# Reading a nanobody interface on RusA

The binder covers a mixed surface on the crossover junction endodeoxyribonuclease RusA: strands bearing aromatic side chains and arginines, helices carrying both positive and negative charges, and neighbouring loops. It is a nanobody of 118 residues, and numbering is sequential along each chain, not by an antibody scheme.

Target sequence: MVKIILDAEIPLSPPSVNTYWRANGNRRFITPKGVKFKKDMGYWVKPVMSDKRLKCELTLHFATKRKADIDNFTKAIFDSLVQNGLCVDDEQFDELHIKRGEVIKGGLIKIRVIEI

Starting nanobody: EVQLVESGGGLVQPGGSLRLSCAASGFPDPFYPQSWVRQAPGKGLEWIGRIDPPQDKRYNPSLKSLVTISRDNSKNTLYLQMNSLRAEDTATYYCARRVEVEYSKFYWGQGTTVTVSS

A model of the two together, with the target as the first chain:
């Protein structure tokens, strides 16, 4: 039996991993853009605290036709899910199905997270 | 090494208040978010909220009126203020923090137990 814990079309443009976190020496810290993205994602994320193995289905609709490697955006999305209480640890994600969608003004994250 | 130690738990009467502390050491950066989570006996984990730099906070909507998260950067300590406590708030309370050293990982304390009872 499939249990869906997140199923949303989120009108946000995700930051890349290098925009979400910034390195300073041996330290990494969340950037102001990262904090804003995480806060905005929180309005779409229920804090269910799943401890099950997870599958994520993800379609990224970038705001422009700029070339972007779609895998550079998953870390920011997963961190924002964990930090808003969807699940305990992003290590729980066993499957990721990611694809590029058509360009949408302002960006869109189509996301489904399923307990497996 | 990263260490999180919760304290301040105990027995409190319904309607009472309690402040929990989470002392953190070994974290490389004060801007990393810190969270509070609880687990009632025989129940699953429940997210309470988080604090982000500089003082941006988000709470579980079901607990928003009952809790306040704060932080003292000079003591590297996270606080959870709980008011108007009810029996259903009986739980073990944990703090958590992400560590960005080699690979991202959440660290948890051992927890502090709060019992709300007459």
């Amino acid at each position: 039996m499939v249990k869906i814990i997140l199923d949303a079309e989120i009108p946000l443009s995700p930051p890349s991993v290098n925009t979400y976190w910034r390195a300073n020496g041996n330290r990494r810290f969340i950037t102001p853009k990262g904090v804003k993205f995480k806060k905005d994602m929180g309005y779409w994320v229920k804090p269910v605290m799943s401890d099950k193995r997870l599958k994520c289905e993800l379609t990224l609709h970038f705001a422009t036709k700029r070339k972007a490697d779609i895998d550079n955006f998953t870390k920011a999305i997963f961190d924002s899910l964990v930090q808003n209480g969807l699940c305990v640890d992003d290590e729980q994600f066993d499957e990721l199905h990611i694809k590029r969608g058509e360009v949408i003004k302002g960006g869109l994250i189509k996301i489904r997270v399923i307990e497996i | 090494e990263v260490q999180l130690v919760e304290s301040g738990g105990g027995l409190v009467q319904p309607g009472g208040s309690l402040r929990l502390s989470c002392a953190a050491s070994g974290f490389p950066d004060p801007f990393y978010p810190q969270s509070w989570v609880r687990q009632a006996p025989g129940k699953g984990l429940e997210w309470i909220g988080r604090i982000d730099p500089p003082q941006d906070k988000r709470y579980n909507p079901s607990l928003k009126s009952l809790v306040t998260i704060s932080r003292d950067n000079s003591k590297n300590t996270l606080y959870l203020q709980m008011n108007s406590l009810r029996a259903e708030d009986t739980a073990t309370y944990y703090c958590a923090r992400r560590v960005e050293v080699e690979y991202s990982k959440f660290y948890w304390g051992q927890g502090t137990t709060v019992t709300v009872s007459s």

Every structure here is predicted, and every verdict on binding is computed from those models, not measured. Each trial mutates the reference, meaning the best design so far, and is compared with it. Target residues are always marked as such; all others belong to the binder.

## CDR1 and the target's strands

What happens when Phe31 in CDR1 is changed to Glu?

The design ranks better and becomes the reference. Phe31 only grazes target Ile30, and Glu31 finds no stable partner. Nearby, Tyr32 and Pro33 settle against target Ile30, while CDR1 loses contacts with target Arg27, Arg28 and Phe29. Tyr103 also reaches target Lys75. The benefit may come from this rearrangement, since no contact of Glu31 explains it.

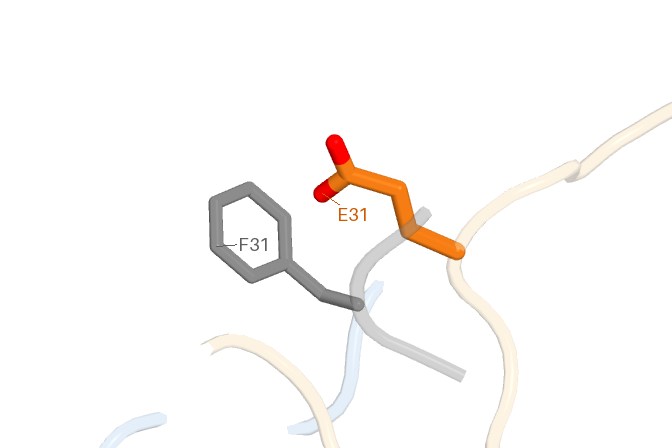
Phe31 to Glu, with the old side chain gray and the new one orange; target residues, blue in close-ups, are too distant to appear here. Only one of the repeated predictions is pictured each time, with dashes for its possible hydrogen bonds; the description keeps to bonds found in a majority of the models.

How does the design fare with Pro30 to Asp and Pro33 to Thr in CDR1, plus Phe106 to Ala in CDR3?

The modelled interaction gets stronger, and all three mutations are kept. Asp30 forms a salt bridge with target Arg27, which proline hardly reaches. Thr33 gives up packing against target Ile30, and Ala106 loses the contacts with target Val82 and Asp89. Meanwhile, Glu100 engages target Ile30 and Lys38. New charge pairs plausibly outweigh the lost packing, though no mutation can be credited alone.

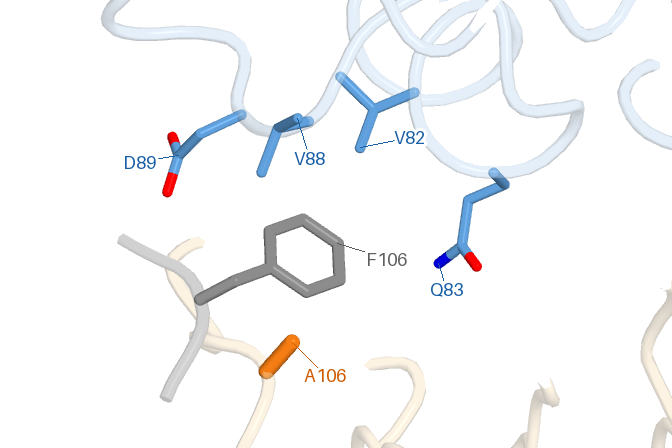
Phe106 to Ala beside target Val82, Gln83, Val88 and Asp89.

## Charged residues facing the helices

What follows from Arg50 to Asn and Arg58 to Leu in CDR2, together with Arg98 to Gln in CDR3?

The variant ranks far worse and cannot be placed reliably on the target. In the reference, Arg50 hydrogen-bonds to target Gln83 and Asn84, Arg58 bonds to the backbone of target Gly42, and Arg98 pairs with target Asp79. Shorter, neutral side chains probably cannot maintain this network, but the individual losses cannot be separated.

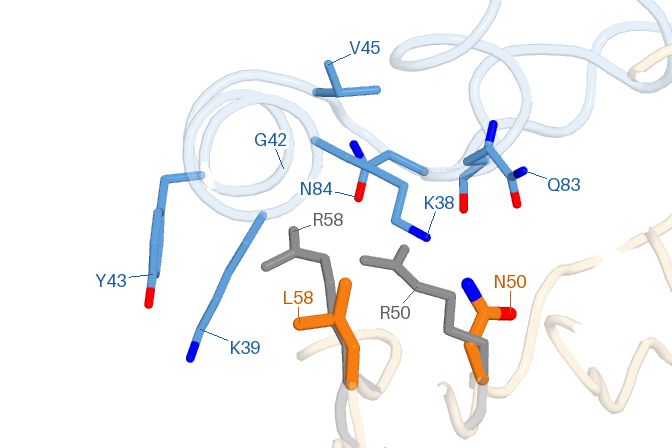
Arg50 to Asn and Arg58 to Leu, laid onto the reference pose near target Lys38, Gly42, Gln83 and Asn84.

What is the effect of Asp52 to Glu in CDR2 with Tyr103 to Gly in CDR3?

This pair is predicted to be damaging and is dropped. Glu52 preserves the salt bridge with target Lys38, whereas Gly103 loses the tyrosine's packing against target Lys75. Glycine may also loosen CDR3, where Glu100 loses its backbone hydrogen bond with target Ile30. A cost from the longer acid remains possible.

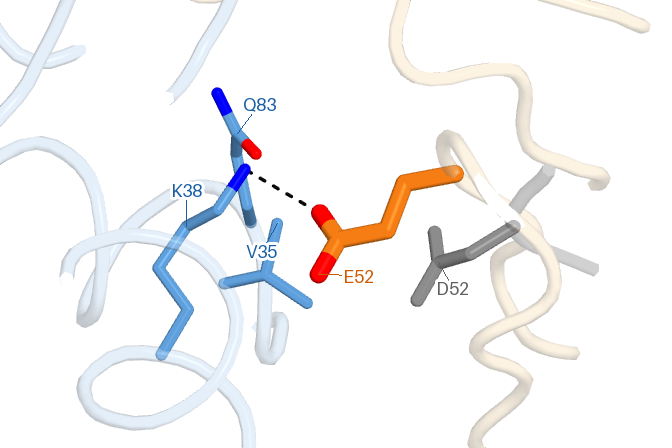
Asp52 to Glu with target Val35, Lys38 and Gln83.

## CDR3 and the patch around target Trp21

Where do Val101 to Phe and Ala106 to Gln, both in CDR3, leave the design?

It ranks better, and both mutations enter the reference. Val101 lies against target Arg27, Arg28 and Phe29. Phe101 instead covers target Trp21, Arg28, Phe29 and Ile30, while its backbone hydrogen-bonds to target Trp21 and Lys75. A broad ring seems suited to this largely nonpolar patch. Gln106 may contribute too, by bonding to the backbone of target Val88. Asp30 also switches its salt bridge from target Arg27 to target Arg28.

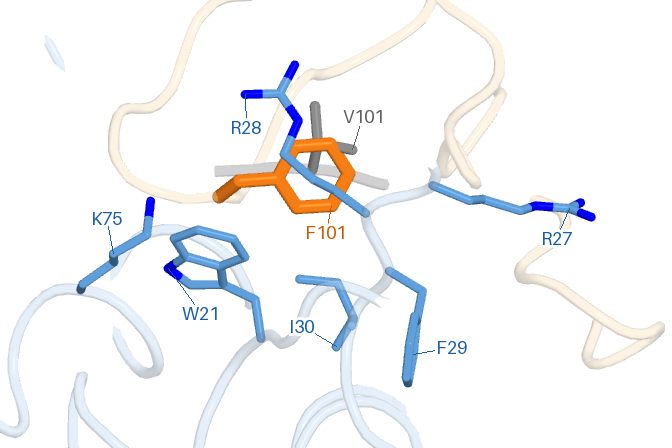
Val101 to Phe among target Trp21, Arg27, Arg28, Phe29, Ile30 and Lys75.

How does the interface respond to Asp30 to Tyr and Phe101 to Lys?

The modelled interaction gets much weaker, so neither is kept. Tyr30 loses the salt bridge and hydrogen bond to target Arg28, and Glu31 loses the salt bridge it has by now formed with target Arg27. Lys101 gives up the ring's packing and merely brushes target Arg28 and Lys75, whose positive charges probably repel it.

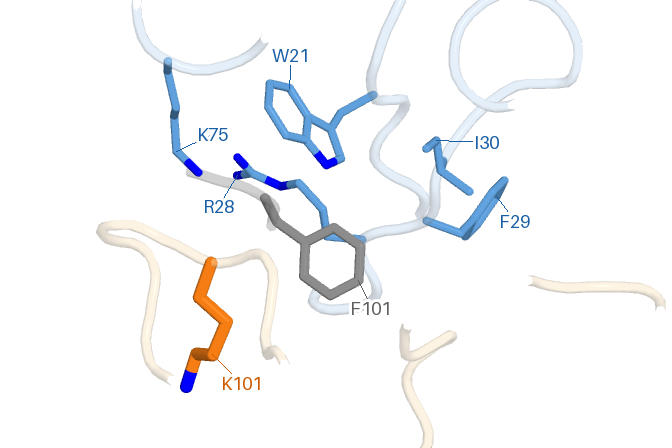
Phe101 to Lys near target Trp21, Arg28, Phe29, Ile30 and Lys75.

What about Arg58 to His combined with Phe101 to Met?

The result ranks worse, and the reference stands. His58 rests against target Lys39 but lacks arginine's hydrogen bonds to the backbone of target Gly42, Val45 and Asn84. Met101 still touches target Trp21 and Arg28, but no longer target Phe29 or Ile30. A flexible hydrophobic chain appears to cover this patch less fully than phenylalanine, although either mutation could carry the cost.

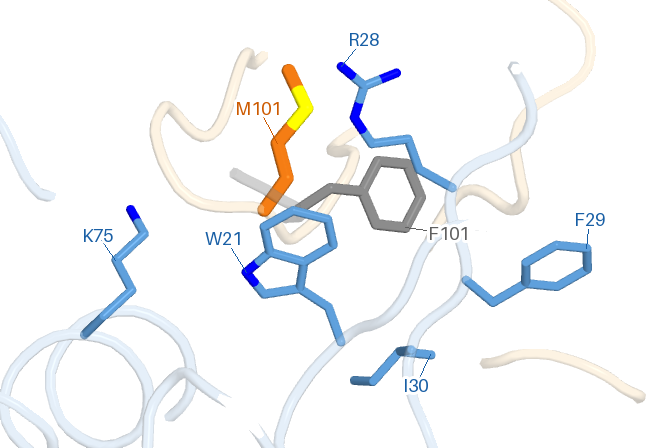
Phe101 to Met with target Trp21, Arg28, Phe29 and Ile30.

## Polar contacts across the CDRs

How do Pro53 to Asn in CDR2 and Glu100 to Asp in CDR3 compare with the reference?

They are predicted to be tolerated, ranking about the same, and are not adopted. Pro53 scarcely meets target Val35, and Asn53 has no lasting contact. Asp100 keeps the hydrogen bond to target Gln83 but loses glutamate's salt bridge with target Lys38 and its packing against target Ile30. Those contacts may be dispensable, or offset by a new bond between Thr33 and target Gln83.

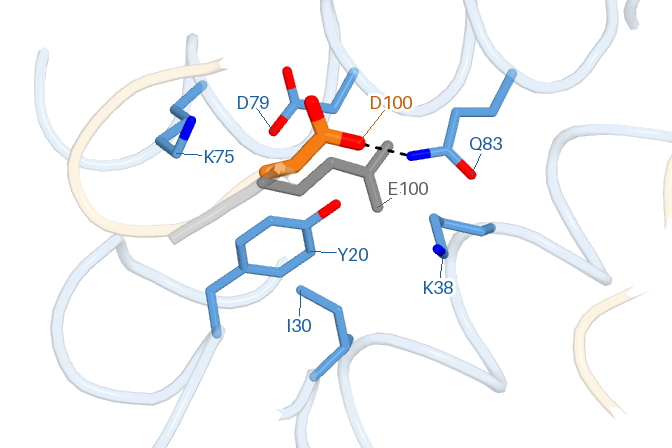
Glu100 to Asp among target Ile30, Lys38, Asp79 and Gln83.

What comes of Asp30 to Thr, Glu31 to Asp and Glu100 to Gln?

The modelled interaction gets weaker, and the set is discarded. Thr30 and Asp31 retain hydrogen bonds to the target backbone but lose their salt bridges with target Arg28 and Arg27, respectively. Neutral Gln100 no longer pairs with target Lys38 or bonds to target Gln83. Lost charge pairing is the likely cause, and Asp31 suggests that an acid also needs enough reach to find its partner.

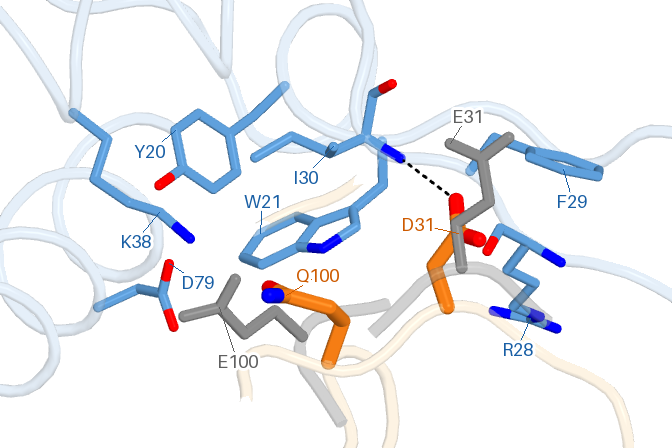
Glu100 to Gln and Glu31 to Asp with target Trp21, Arg28, Phe29, Ile30, Lys38 and Asp79.

Where does a design with Arg58 to Asn, Phe101 to Tyr and Glu102 to Leu rank?

It comes out roughly level with the reference, which stays. Asn58 trades arginine's bonds to the target backbone for a hydrogen bond to target Lys39. Tyr101 keeps a ring against target Trp21 and Arg28, shifting toward target Arg22 and Ala23. Leu102 loses glutamate's packing against target Trp21 and its salt bridge with target Arg28. New contacts, including Asp52 against target Val35, may compensate; in this combination, neither Arg58 nor Glu102 is essential.

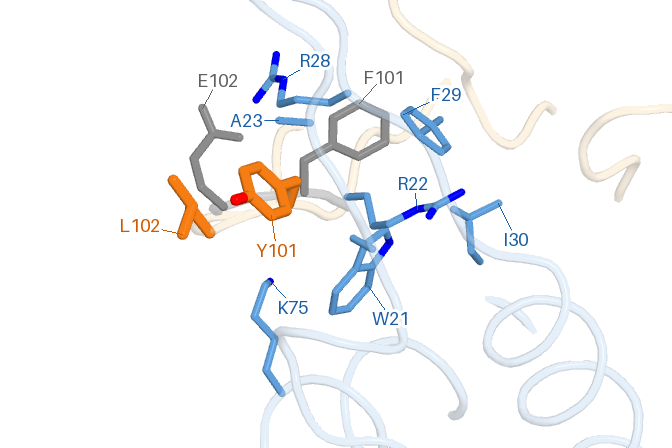
Phe101 to Tyr and Glu102 to Leu near target Trp21, Arg22, Ala23, Arg28 and Lys75.

What do Thr33 to Ile, Asp52 to Ser and Arg98 to Leu do together?

They are predicted to be severely damaging, leave no dependable pose and are rejected. In the reference, Thr33 and Asp52 both engage target Lys38, while Arg98 forms salt bridges with target Asp79, Asp89 and Asp90. Leucine offers that acidic cluster no countercharge. Arg98 is also replaced in the earlier variant that could not be placed, which suggests an anchoring role without isolating it.

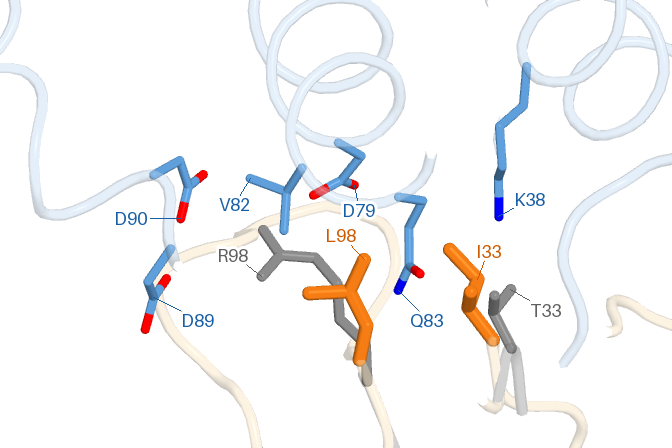
Arg98 to Leu and Thr33 to Ile, laid onto the reference pose beside target Lys38, Asp79, Gln83, Asp89 and Asp90.

## Along CDR2 and CDR3

How does the prediction respond to Pro53 to Ser, Glu102 to Leu and Gln106 to Ala?

This variant ranks worse and is set aside. Position 53 has little contact before or after. Leu102 stays against target Trp21 but cannot pair with target Arg28, and Ala106 loses the bond to target Val88. Arg98 also loses its bridge to target Asp79. Since Leu102 is tolerated in another combination, removing Gln106 may matter here.

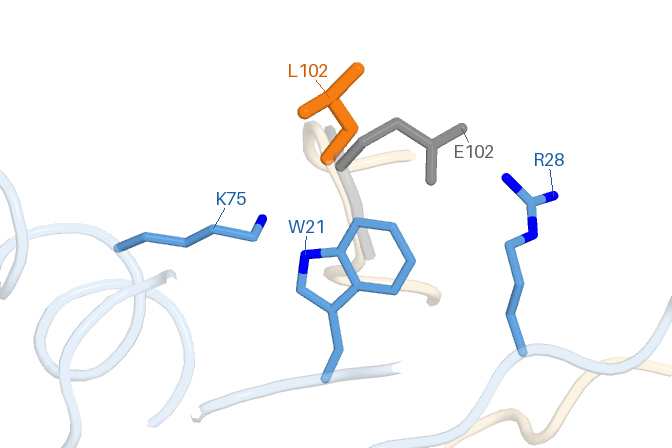
Glu102 to Leu with target Trp21, Arg28 and Lys75.

What results from Thr33 to Ala, Asp52 to Gly and Phe101 to Pro?

The modelled interaction gets far weaker, leaving the reference unchanged. Ala33 still meets target Gln83, but neither it nor Gly52 holds target Lys38. Pro101 touches only target Arg28: it has no aromatic ring, lacks a backbone NH and constrains the loop. Asp30 loses its hold on target Arg28 as well, so the harm probably spans both helix and strand contacts.

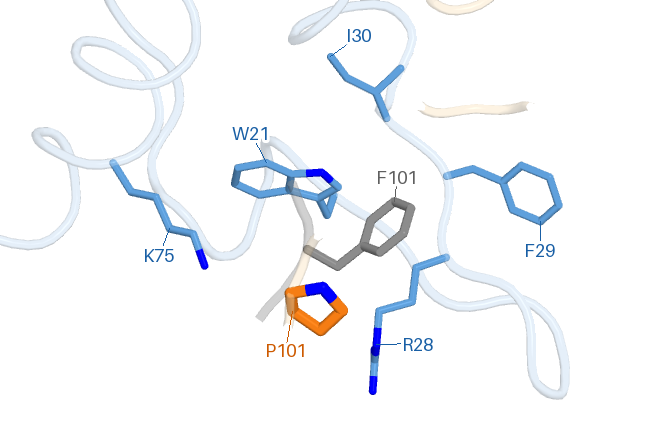
Phe101 to Pro beside target Trp21, Arg28, Phe29, Ile30 and Lys75.

How does CDR3 take Glu102 to Thr and Ser104 to Leu?

The design ranks much worse and is not kept. Thr102 loses the contacts with target Trp21 and Arg28, apart from a faint touch on the latter. Leu104 cannot make serine's hydrogen bonds to target Lys75 and Asp79. Even the unchanged Phe101 comes away from target Phe29 and Ile30. A bulky nonpolar residue at this small polar site may displace the loop, though Thr102 could share the blame.

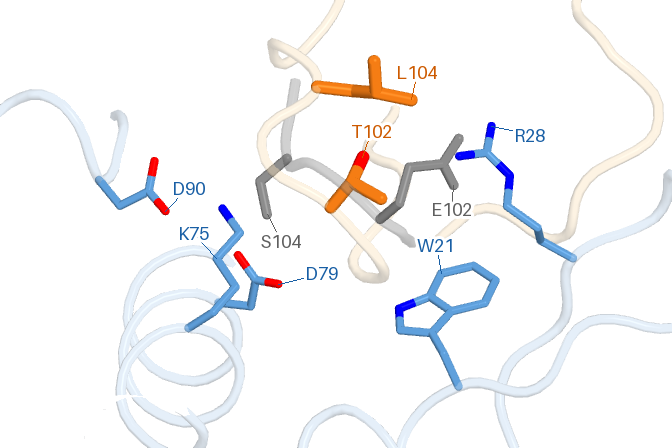
Glu102 to Thr and Ser104 to Leu near target Trp21, Arg28, Lys75, Asp79 and Asp90.

## CDR1 and its neighbours

What does Asp30 to Thr do alone?

It is predicted to be damaging, so aspartate stays. Threonine preserves the hydrogen bond to the backbone of target Arg28 but loses the packing and salt bridge with that residue. With no other mutation involved, this is good evidence that the negative charge is useful here.

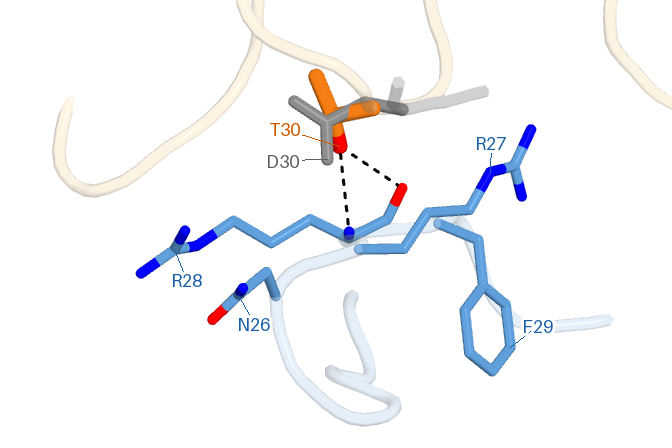
Asp30 to Thr beside target Asn26, Arg27, Arg28 and Phe29.

How do Glu31 to Tyr, Thr33 to Tyr and Arg50 to Trp fare?

Together they rank worse and are not carried forward. Tyr31 lies against target Trp21 and Ile30 but forfeits the salt bridge with target Arg27. Tyr33 and Trp50 both touch target Gln83, and Trp50 keeps a bond to target Asn84. Both positions lose target Lys38, however, and Asp52 loses its salt bridge there. The added rings apparently do not repay the lost polar contacts.

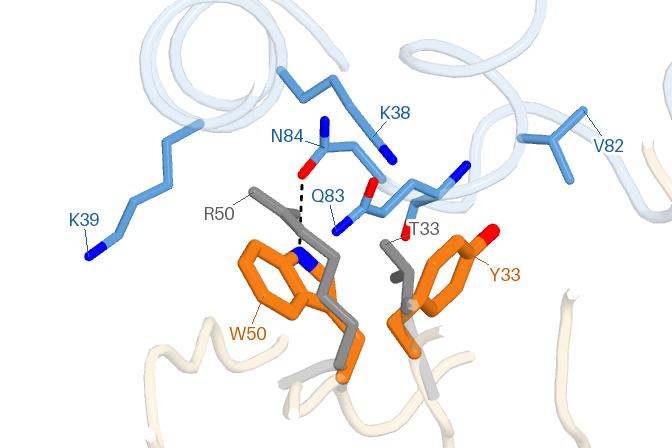
Arg50 to Trp and Thr33 to Tyr with target Lys38, Lys39, Gln83 and Asn84.

## The whole interface

The best design is the reference established by Val101 to Phe and Ala106 to Gln. It ranks far better than the start and has a confidently predicted interface. Its net mutations are Pro30 to Asp, Phe31 to Glu, Pro33 to Thr, Val101 to Phe and Phe106 to Gln.

Final nanobody: EVQLVESGGGLVQPGGSLRLSCAASGFPDDEYTQSWVRQAPGKGLEWIGRIDPPQDKRYNPSLKSLVTISRDNSKNTLYLQMNSLRAEDTATYYCARRVEFEYSKQYWGQGTTVTVSS

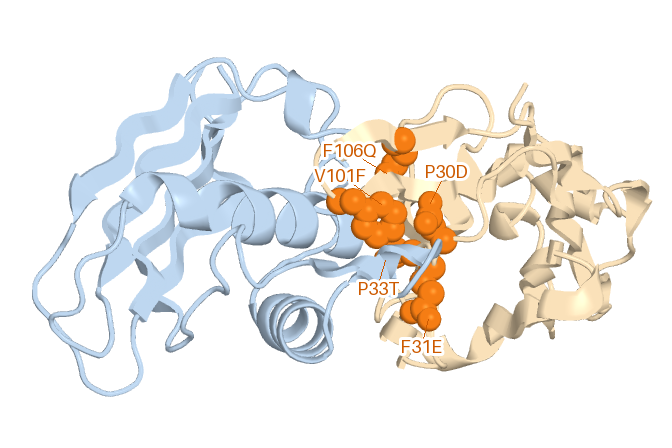
The final complex, with the target pale blue, the binder pale orange and side chains that differ from the start as orange spheres.

Along the target's strands, the predictions favor acids at binder positions 30 and 31, facing target Arg28 and Arg27, and an aromatic ring at 101 against target Trp21. Across the helices, they favor Arg98 at the acidic cluster, Thr33 and Asp52 at target Lys38, Arg50 at target Gln83 and Asn84, and a small polar residue at 104. Gln106 bonds to the backbone of target Val88. Framework residues Val37, Leu45, Trp47 and Trp108 supply nonpolar packing around target Pro47, Met49 and Val88, although no trial tests them.

Binder positions 53, 58, 100 and 102 accept some substitutions in some combinations. The predictions argue against neutralizing Asp30 or Arg98, abandoning target Lys38, removing the aromatic ring at 101, or placing glycine at 103 or a bulky hydrophobic residue at 104. Only positions 30 and 31 are tested singly, so the other preferences are inferences from grouped mutations.